Side-chain substitutions in a minibinder against ribosomal-protein-serine acetyltransferase

The starting design is a helical minibinder of 93 residues, modelled with its third and fourth helices lying against a patch of helices and loops on ribosomal-protein-serine acetyltransferase from Gammaproteobacteria. All structures and binding effects described here are computed, and experiments would be needed to confirm them.

Target sequence: MLPEIETERLILRAPKLGDEKPLNQAINRSLPELQRWMPWANDPSMQPTIRYVKEGITSWGLDVPRDFPMVIIHKESQHIIGASGFNDRSKPEVPLFEIGYWLETAFTGQGLATEMVHALTRFAFESFKAARVQIVTQVGNEASRRVAEKCGFILEATLKNYCVDSLSGKPSDDWIFVRFTE

Starting binder sequence: SRYERLEAEAREEARLAAELLRANGMDDLADELVRDFNSFPYDDDDFVFLRVLLRQFQERFREEGLSADEVQDHLDFIFGDFREAARRAADSQ

Predicted structure:
């Protein structure tokens, strides 16, 4: 019923009851890095995490979901170490899917993001029959850029004043990285 | 109707969850669950949410044996936003 995507070191699965506390703990262990790029991380309390889990559980149960969130489980430790999936900017009617993700700070720099993005991209093309898969990231986020490039995404556009920079609170630009039907 | 089907599915899970609590001596929490389920104006998506969450609650309870405090935490997770919305509506009258 619900998909489970397995990689060498990770399991990606839909959120479920009980995920909220370990997910929030991973967020709170990662605040400096998350708050640099992710405006939602400015509120590290339980409430936004609870909302994410509730909305994710609901979305997977809908006849026509527009959001396909997945928690990231590190196989060896069995801990939740982040969140991923296809966010609410996805357009299943196209079909177009936008990958979003974050990893707990301690698990960055180990090739896990690349491993996960490969798996999500393959899942989108093979299971969701995507015509287009994209990654949108703020200009200057070089770690995210490198992951997209390693996974075969190409830069399609730079959108001016398309996001808010978490540090300054001012408009900033986004890169749009894409892959098309295989 | 789709609404009536979704309501019936969620109501069945609420009934089963309440039975599980009563079977484990938690009658006051079962009463709270039933009261909450019957207290709020739900739409179709809310019934999908309730069905899934109440089923997951039952599975976790059977697998781990939850304390009364843990049950209260899960009921607050499931129903808390509905309670708060109702409280705000009442305060605005």
């Amino acid at each position: 019923m619900l998909p489970e995507i397995e990689t060498e070191r990770l399991i990606l699965r839909a959120p479920k009851l009980g995920d909220e506390k370990p997910l929030n703990q991973a967020i709170n262990r990662s605040l400096p890095e998350l708050q640099r790029w992710m405006p939602w991380a400015n509120d590290p309390s339980m409430q936004p995490t609870i909302r994410y889990v509730k909305e994710g559980i609901t979305s997977w149960g809908l006849d026509v979901p527009r959001d396909f969130p997945m928690v990231i489980i590190h196989k060896e430790s069995q801990h939740i170490i982040g969140a991923s999936g296809f966010n609410d900017r996805s357009k299943p009617e196209v079909p177009l899917f936008e990958i979003g993700y974050w990893l707990e700070t301690a698990f960055t720099g180990q090739g896990l993001a690349t491993e996960m993005v490969h798996a999500l991209t393959r899942f989108a093309f093979e299971s969701f029959k995507a015509a287009r898969v994209q990654i949108v990231t703020q200009v200057g986020n070089e770690a995210s850029r490198r992951v997209a490039e390693k996974c075969g995404f190409i830069l399609e556009a730079t959108l001016k004043n398309y996001c808010v920079d978490s540090l300054s609170g001012k408009p900033s630009d986004d890169w749009i990285f894409v892959r098309f039907t295989e | 109707s789709r609404y009536e089907r979704l309501e019936a599915e969620a109501r069945e899970e609420a009934r089963l969850a309440a039975e599980l609590l009563r079977a484990n001596g938690m009658d006051d929490l079962a009463d709270e669950l039933v009261r909450d389920f019957n207290s709020f104006p739900y739409d179709d998506d809310d019934f999908v949410f309730l069905r899934v969450l109440l089923r997951q609650f039952q599975e976790r309870f059977r697998e781990e044996g939850l304390s009364a405090d843990e049950v209260q935490d899960h009921l607050d997770f499931i129903f808390g936003d509905f309670r708060e919305a109702a409280r705000r509506a009442a305060d605005s009258q």

The target's loop residue L17 is surrounded by binder residues L53, Q56, H74 and F77. Binder Q56 also hydrogen-bonds to the backbone of that leucine and rests against target K16, while binder F77 extends across target E20, I50 and K54. Along helix 3, binder V48 meets target G61, F49 covers target K54 and T58, and V52 and L53 both contact target I57. Salt bridges join binder R2 to target D63 and binder D81 to target K54. Each round applies substitutions to the parent sequence, meaning the best binder so far, and is judged against it.

1. L50I/R51L ranks worse than the starting design, which remains the parent sequence. Neither of these helix 3 residues has a stable target contact beforehand, and the variant cannot be placed reliably on the target, so contacts do not explain the result. A β-branched isoleucine or the loss of a charged side chain may suit this helix less well, but the two effects are not separated.

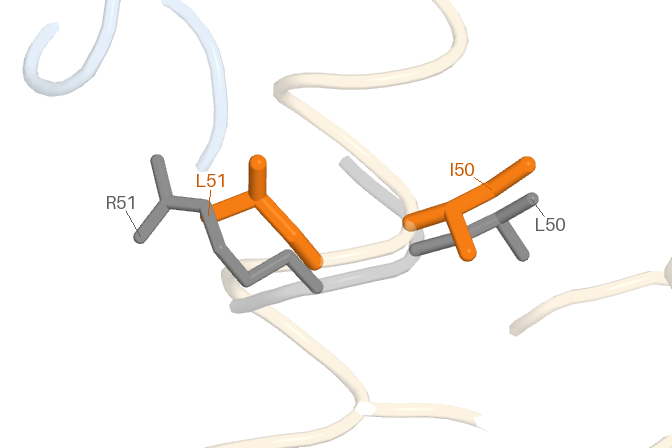
L50I and R51L, with old side chains in gray and new ones in orange; target residues, blue in close-ups, are too distant to appear here. Here and below, any dashes link polar atoms that lie close in one sampled model; the text follows the consensus of the predictions, so the two can differ.

2. With R2Y/R60I, predicted binding is improved, and the variant becomes the parent sequence. In helix 1, Y2 gives up the salt bridge to target D63 and finds no lasting contact in its place. In helix 3, R60 only grazes target L17 and G18, whereas I60 sits against L17. Added hydrophobic cover for that leucine plausibly outweighs the lost charge pair, although neither substitution is tested alone.

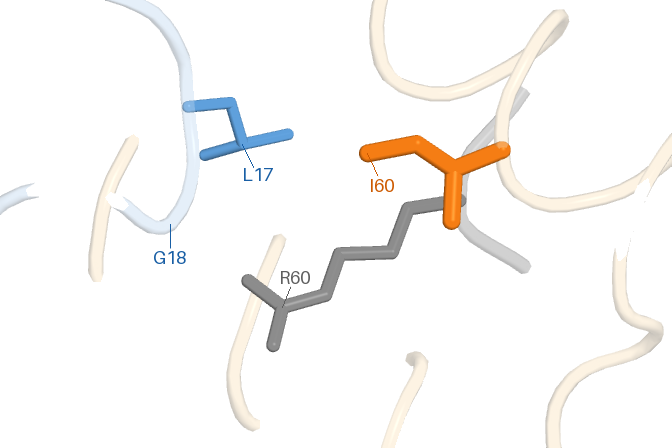
R60I beside target residues L17 and G18.

3. The modelled interaction gets much weaker with V52I/F77Y, and neither substitution is kept. In the parent sequence, V52 contacts target I57, while F77 lies among target L17, E20, I50, V53 and K54 and hydrogen-bonds through its backbone to that lysine. The variant has no dependable binding geometry. One interpretation is that the largely nonpolar site around the ring cannot accommodate a hydroxyl group, though the extra bulk of I52 may also contribute.

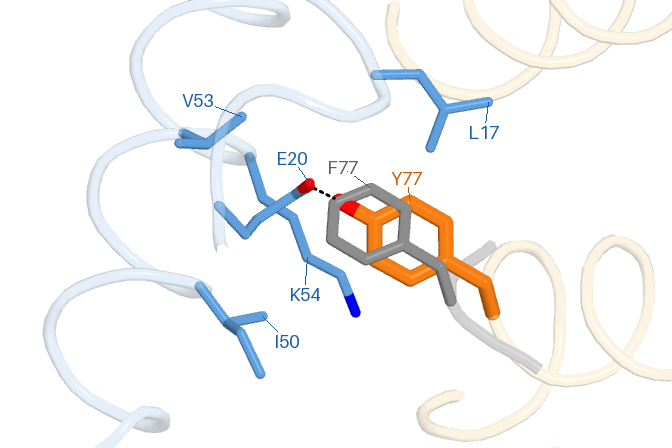
F77Y among target residues L17, E20, I50, V53 and K54.

4. V52D/L54F/D73E is superior by the score, and all three substitutions are carried forward. In helix 4, D73 has no regular partner, but E73, longer by one methylene, forms a salt bridge with target K21. In helix 3, D52 only brushes target I57 and G61, and binder F49 now rests on I57, the residue the valine used to cover. Binder position 54 makes no sustained contact with either side chain. The new salt bridge and the rearranged packing are both reasonable sources of the gain.

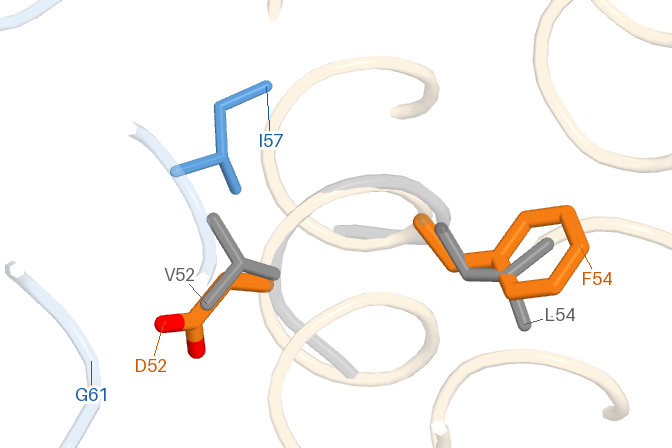
V52D and L54F, shown with target residues I57 and G61.

5. Y2R/F57H/I78V is expected to reduce affinity and is not retained. Binder F57 in helix 3 lies against target L17, which the smaller, more polar H57 hardly reaches. The restored R2 skims target L62 and D63 without recovering its salt bridge, and position 78 in helix 4 stays at the fringe of target K54. Poorer cover of L17 is the likeliest cause, but it is not isolated.

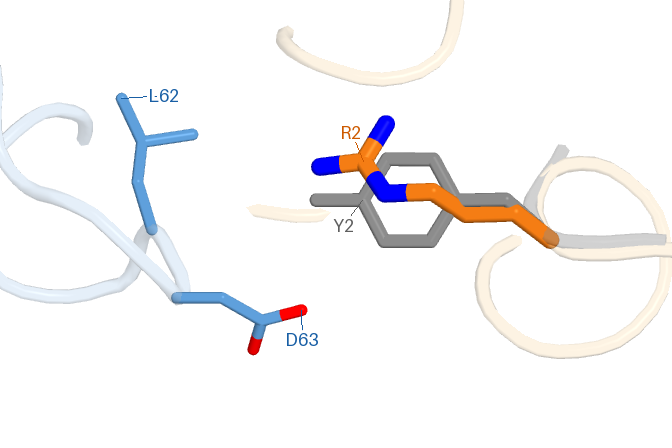
Y2R near target residues L62 and D63.

6. For F57I/E73D/H74Y, predicted binding is greatly reduced, so the parent sequence stands. All three positions are engaged beforehand: F57 and H74 flank target L17, and E73 pairs with target K21. No trustworthy arrangement of the complex emerges afterwards. Reshaping two neighbours of L17 probably spoils the fit, and the shorter aspartate made no bridge to K21 in the earlier designs.

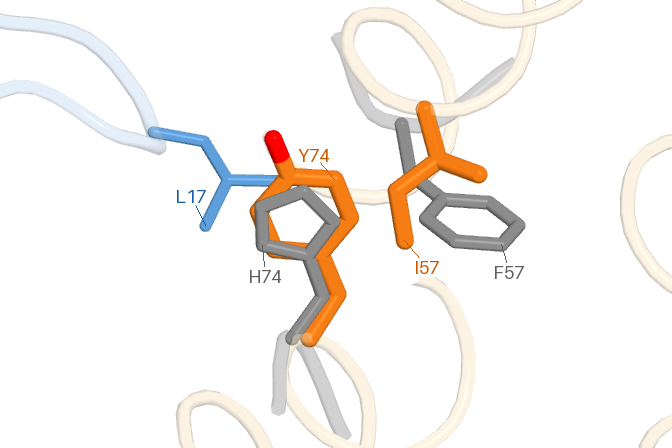
H74Y and F57I around target residue L17.

7. Y2H/I60Y/F77Y ranks far worse and is discarded. In the parent sequence, Y2 is only marginally in contact with target D63, whereas I60 and F77 both bear on target L17. The variant's position on the target is too uncertain to assign new contacts. Both variants carrying F77Y fare very poorly, which is consistent with a site that disfavors the hydroxyl, but other substitutions accompany it each time. Here the bulky Y60 could also crowd the target loop.

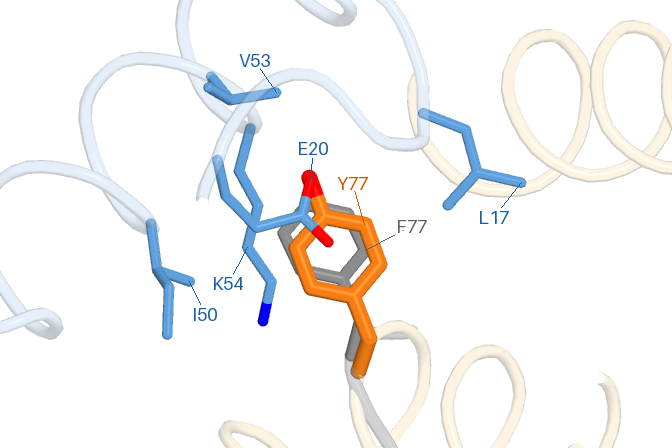
F77Y, with the variant overlaid on the earlier design's pose, beside target residues L17, E20, I50, V53 and K54.

8. F49P/D81N is markedly inferior by the score, leaving the parent sequence in place. Binder F49 covers target K54 and I57, and D81 forms a salt bridge with the same lysine; the variant yields no reliable complex. Proline removes the aromatic surface and tends to distort helices, while asparagine lacks the negative charge. Either could undermine the predicted hold on target K54.

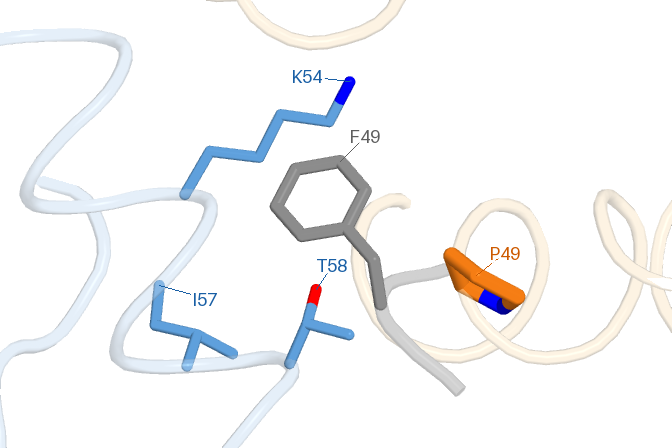
F49P facing target residues K54, I57 and T58.

9. R5S/D45L/F57M is expected to reduce affinity sharply and is not carried forward. In helix 3, L45 keeps the contact that D45 makes with target T58 but cannot form its salt bridge with target R66. In helix 1, S5 loses the arginine's light touch on target D63. Binder M57 still meets target L17, while F49 comes away from target I57. The lost charge pair is an obvious candidate, though it need not account for the whole decline.

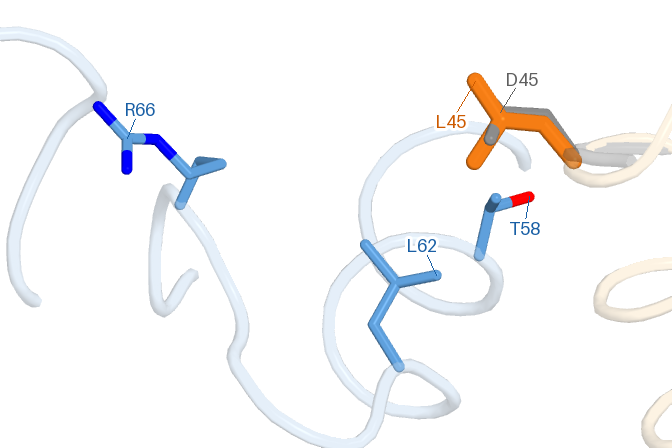
D45L with target residues T58, L62 and R66.

10. Predicted binding is essentially unchanged by S92A, and the parent sequence keeps its serine. The position lies at the end of helix 4, where neither side chain engages the target. Removing a hydroxyl there presumably matters little to the interface.

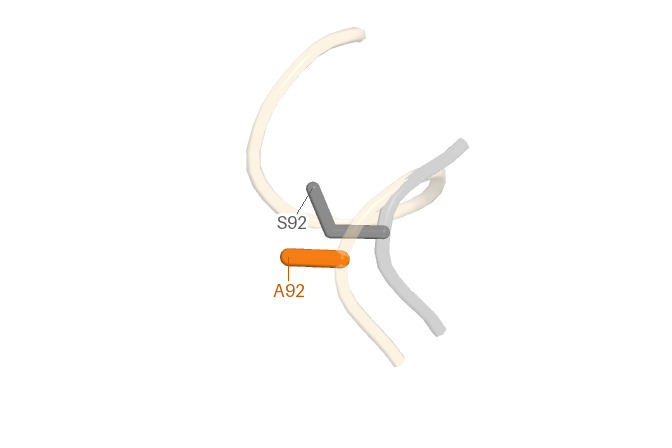
S92A, with no target residue near enough to be drawn.

11. L33V ranks about the same as the parent sequence and is not adopted. This helix 2 residue has no persistent target contact as either leucine or valine. The binder appears to tolerate the smaller hydrophobic side chain without gaining from it.

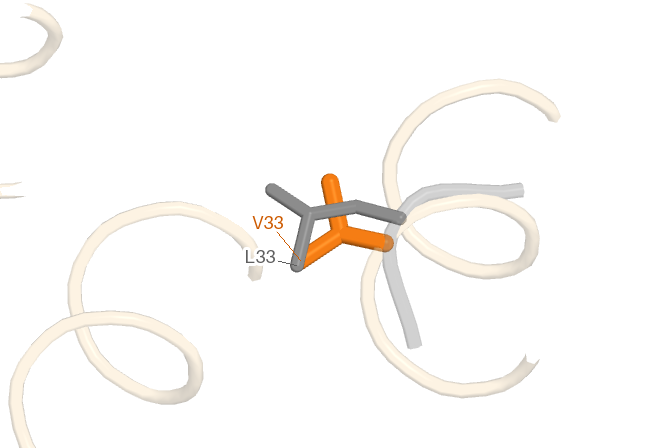
L33V, with no target residue within drawing range.

12. With R5Y alone, the modelled interaction gets much weaker, so R5 stays. The arginine makes only glancing contact with target D63, and the tyrosine has no regular partner. Elsewhere, binder Y2 gains a hydrogen bond to D63, but F49 loses target I57. These modest changes do not fully explain so large an effect. A positive charge near the acidic loop residue, or a role in positioning the binder's helices, would fit both this result and the R5S variant of round 9.

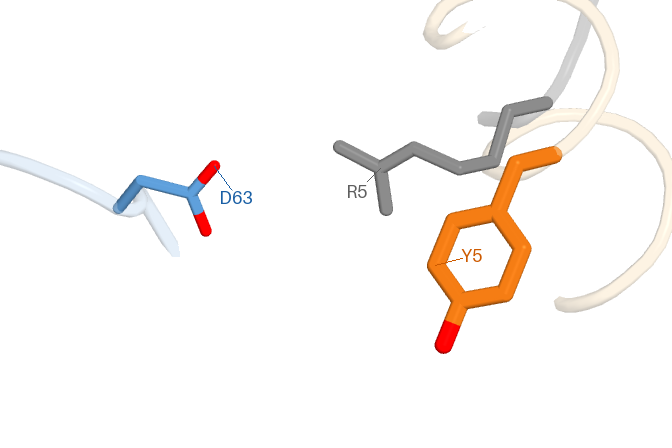
R5Y near target residue D63.

13. D45Y is inferior by the score, and the aspartate is retained. Y45 lies against target T58 and adds a contact with target L62, but the salt bridge to target R66 disappears. Leucine in round 9 likewise keeps T58 and loses R66. Together they suggest that the negative charge is worth more here than extra nonpolar surface.

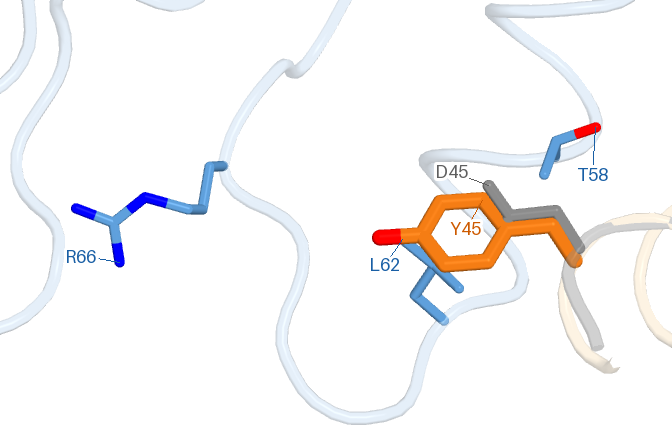
D45Y with target residues T58, L62 and R66.

14. Predicted binding is reduced by D52F, which is set aside. Where D52 is at the edge of target I57 and G61, F52 settles against G61. At the same time, binder D45 loses its contact with target T58, and F49 loses target I57. The large ring may gain its own contact by displacing its neighbours on helix 3.

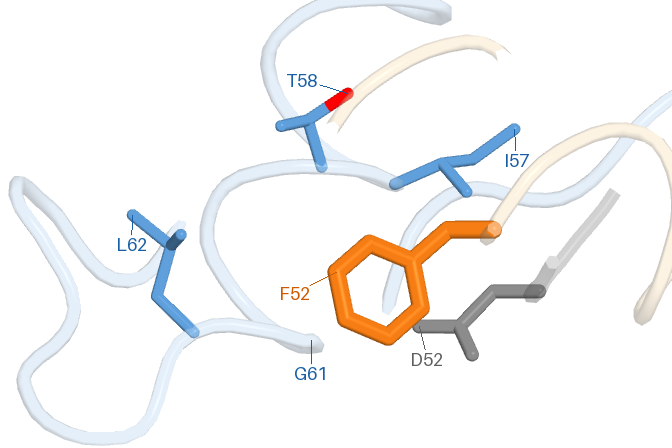
D52F beside target residues I57, T58, G61 and L62.

15. L53A is expected to enhance affinity substantially and gives the new parent sequence. In helix 3, L53 presses on target L17, whereas A53 only just reaches L17 and I57 of the target. In helix 4, I78 now closes on L17 and D81 gains a hydrogen bond to target Q47, although the backbone of F77 loses its hydrogen bond to target K54. The leucine may have acted as a spacer whose removal lets helix 4 seat more favorably.

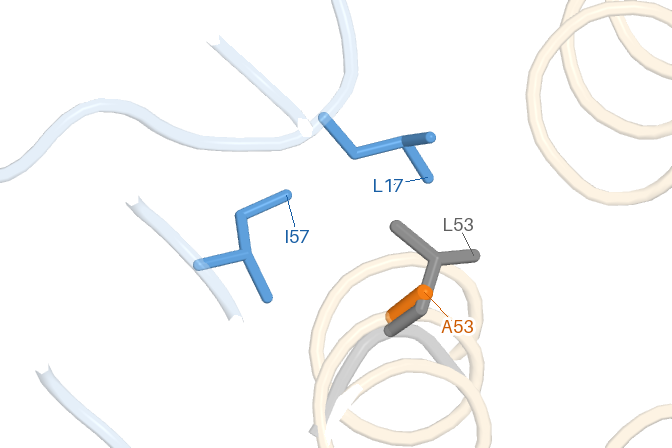
L53A between target residues L17 and I57.

The best design overall is the product of round 15. It carries R2Y/V52D/L53A/L54F/R60I/D73E, ranks far better than the starting design, and has a confidently predicted interface.

Final binder sequence: SYYERLEAEAREEARLAAELLRANGMDDLADELVRDFNSFPYDDDDFVFLRDAFRQFQEIFREEGLSADEVQEHLDFIFGDFREAARRAADSQ

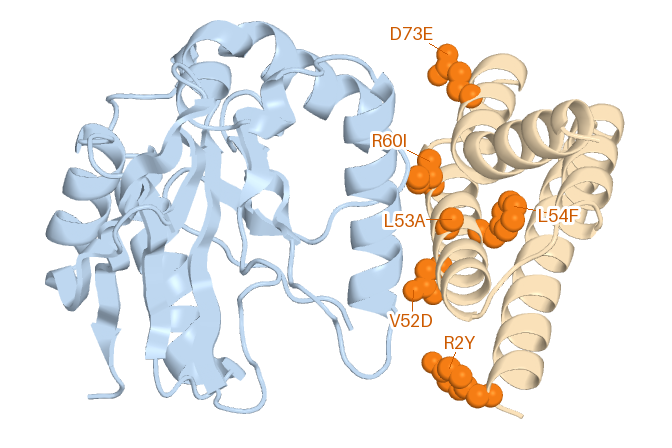
The final complex, with the target in pale blue, the binder in pale orange and the side chains that differ from the start as orange spheres.

The predictions favor a binder that encloses target L17 in a closely fitted, mostly hydrophobic cluster. Binder F57, I60, H74, F77 and I78 supply it, and Q56 hydrogen-bonds to the leucine's backbone. Two binder phenylalanines cover the adjoining target helix, F77 over I50, V53, K54 and I57, and F49 over K54 and I57. The contact between F49 and target I57 appears with one improvement and vanishes in three poorer variants, so it may mark a well-seated helix 3. Further along, binder V48 meets target T58, G61 and L62, and binder R51 hydrogen-bonds to the backbone of G61.

Around this core, the predictions favor acidic side chains that reach the target's basic ones: binder D45 for target R66, E73 for target K21 and D81 for target K54. They also favor keeping binder R5, despite its slight contact. More bulk is not necessarily helpful, since alanine ranks far above leucine at binder position 53, and aspartate above phenylalanine at 52. Single substitutions argue against tyrosine at binder positions 5 and 45. Combined substitutions, with less certainty, argue against tyrosine at 77, proline within helix 3, and replacing the aromatic side chains that surround target L17.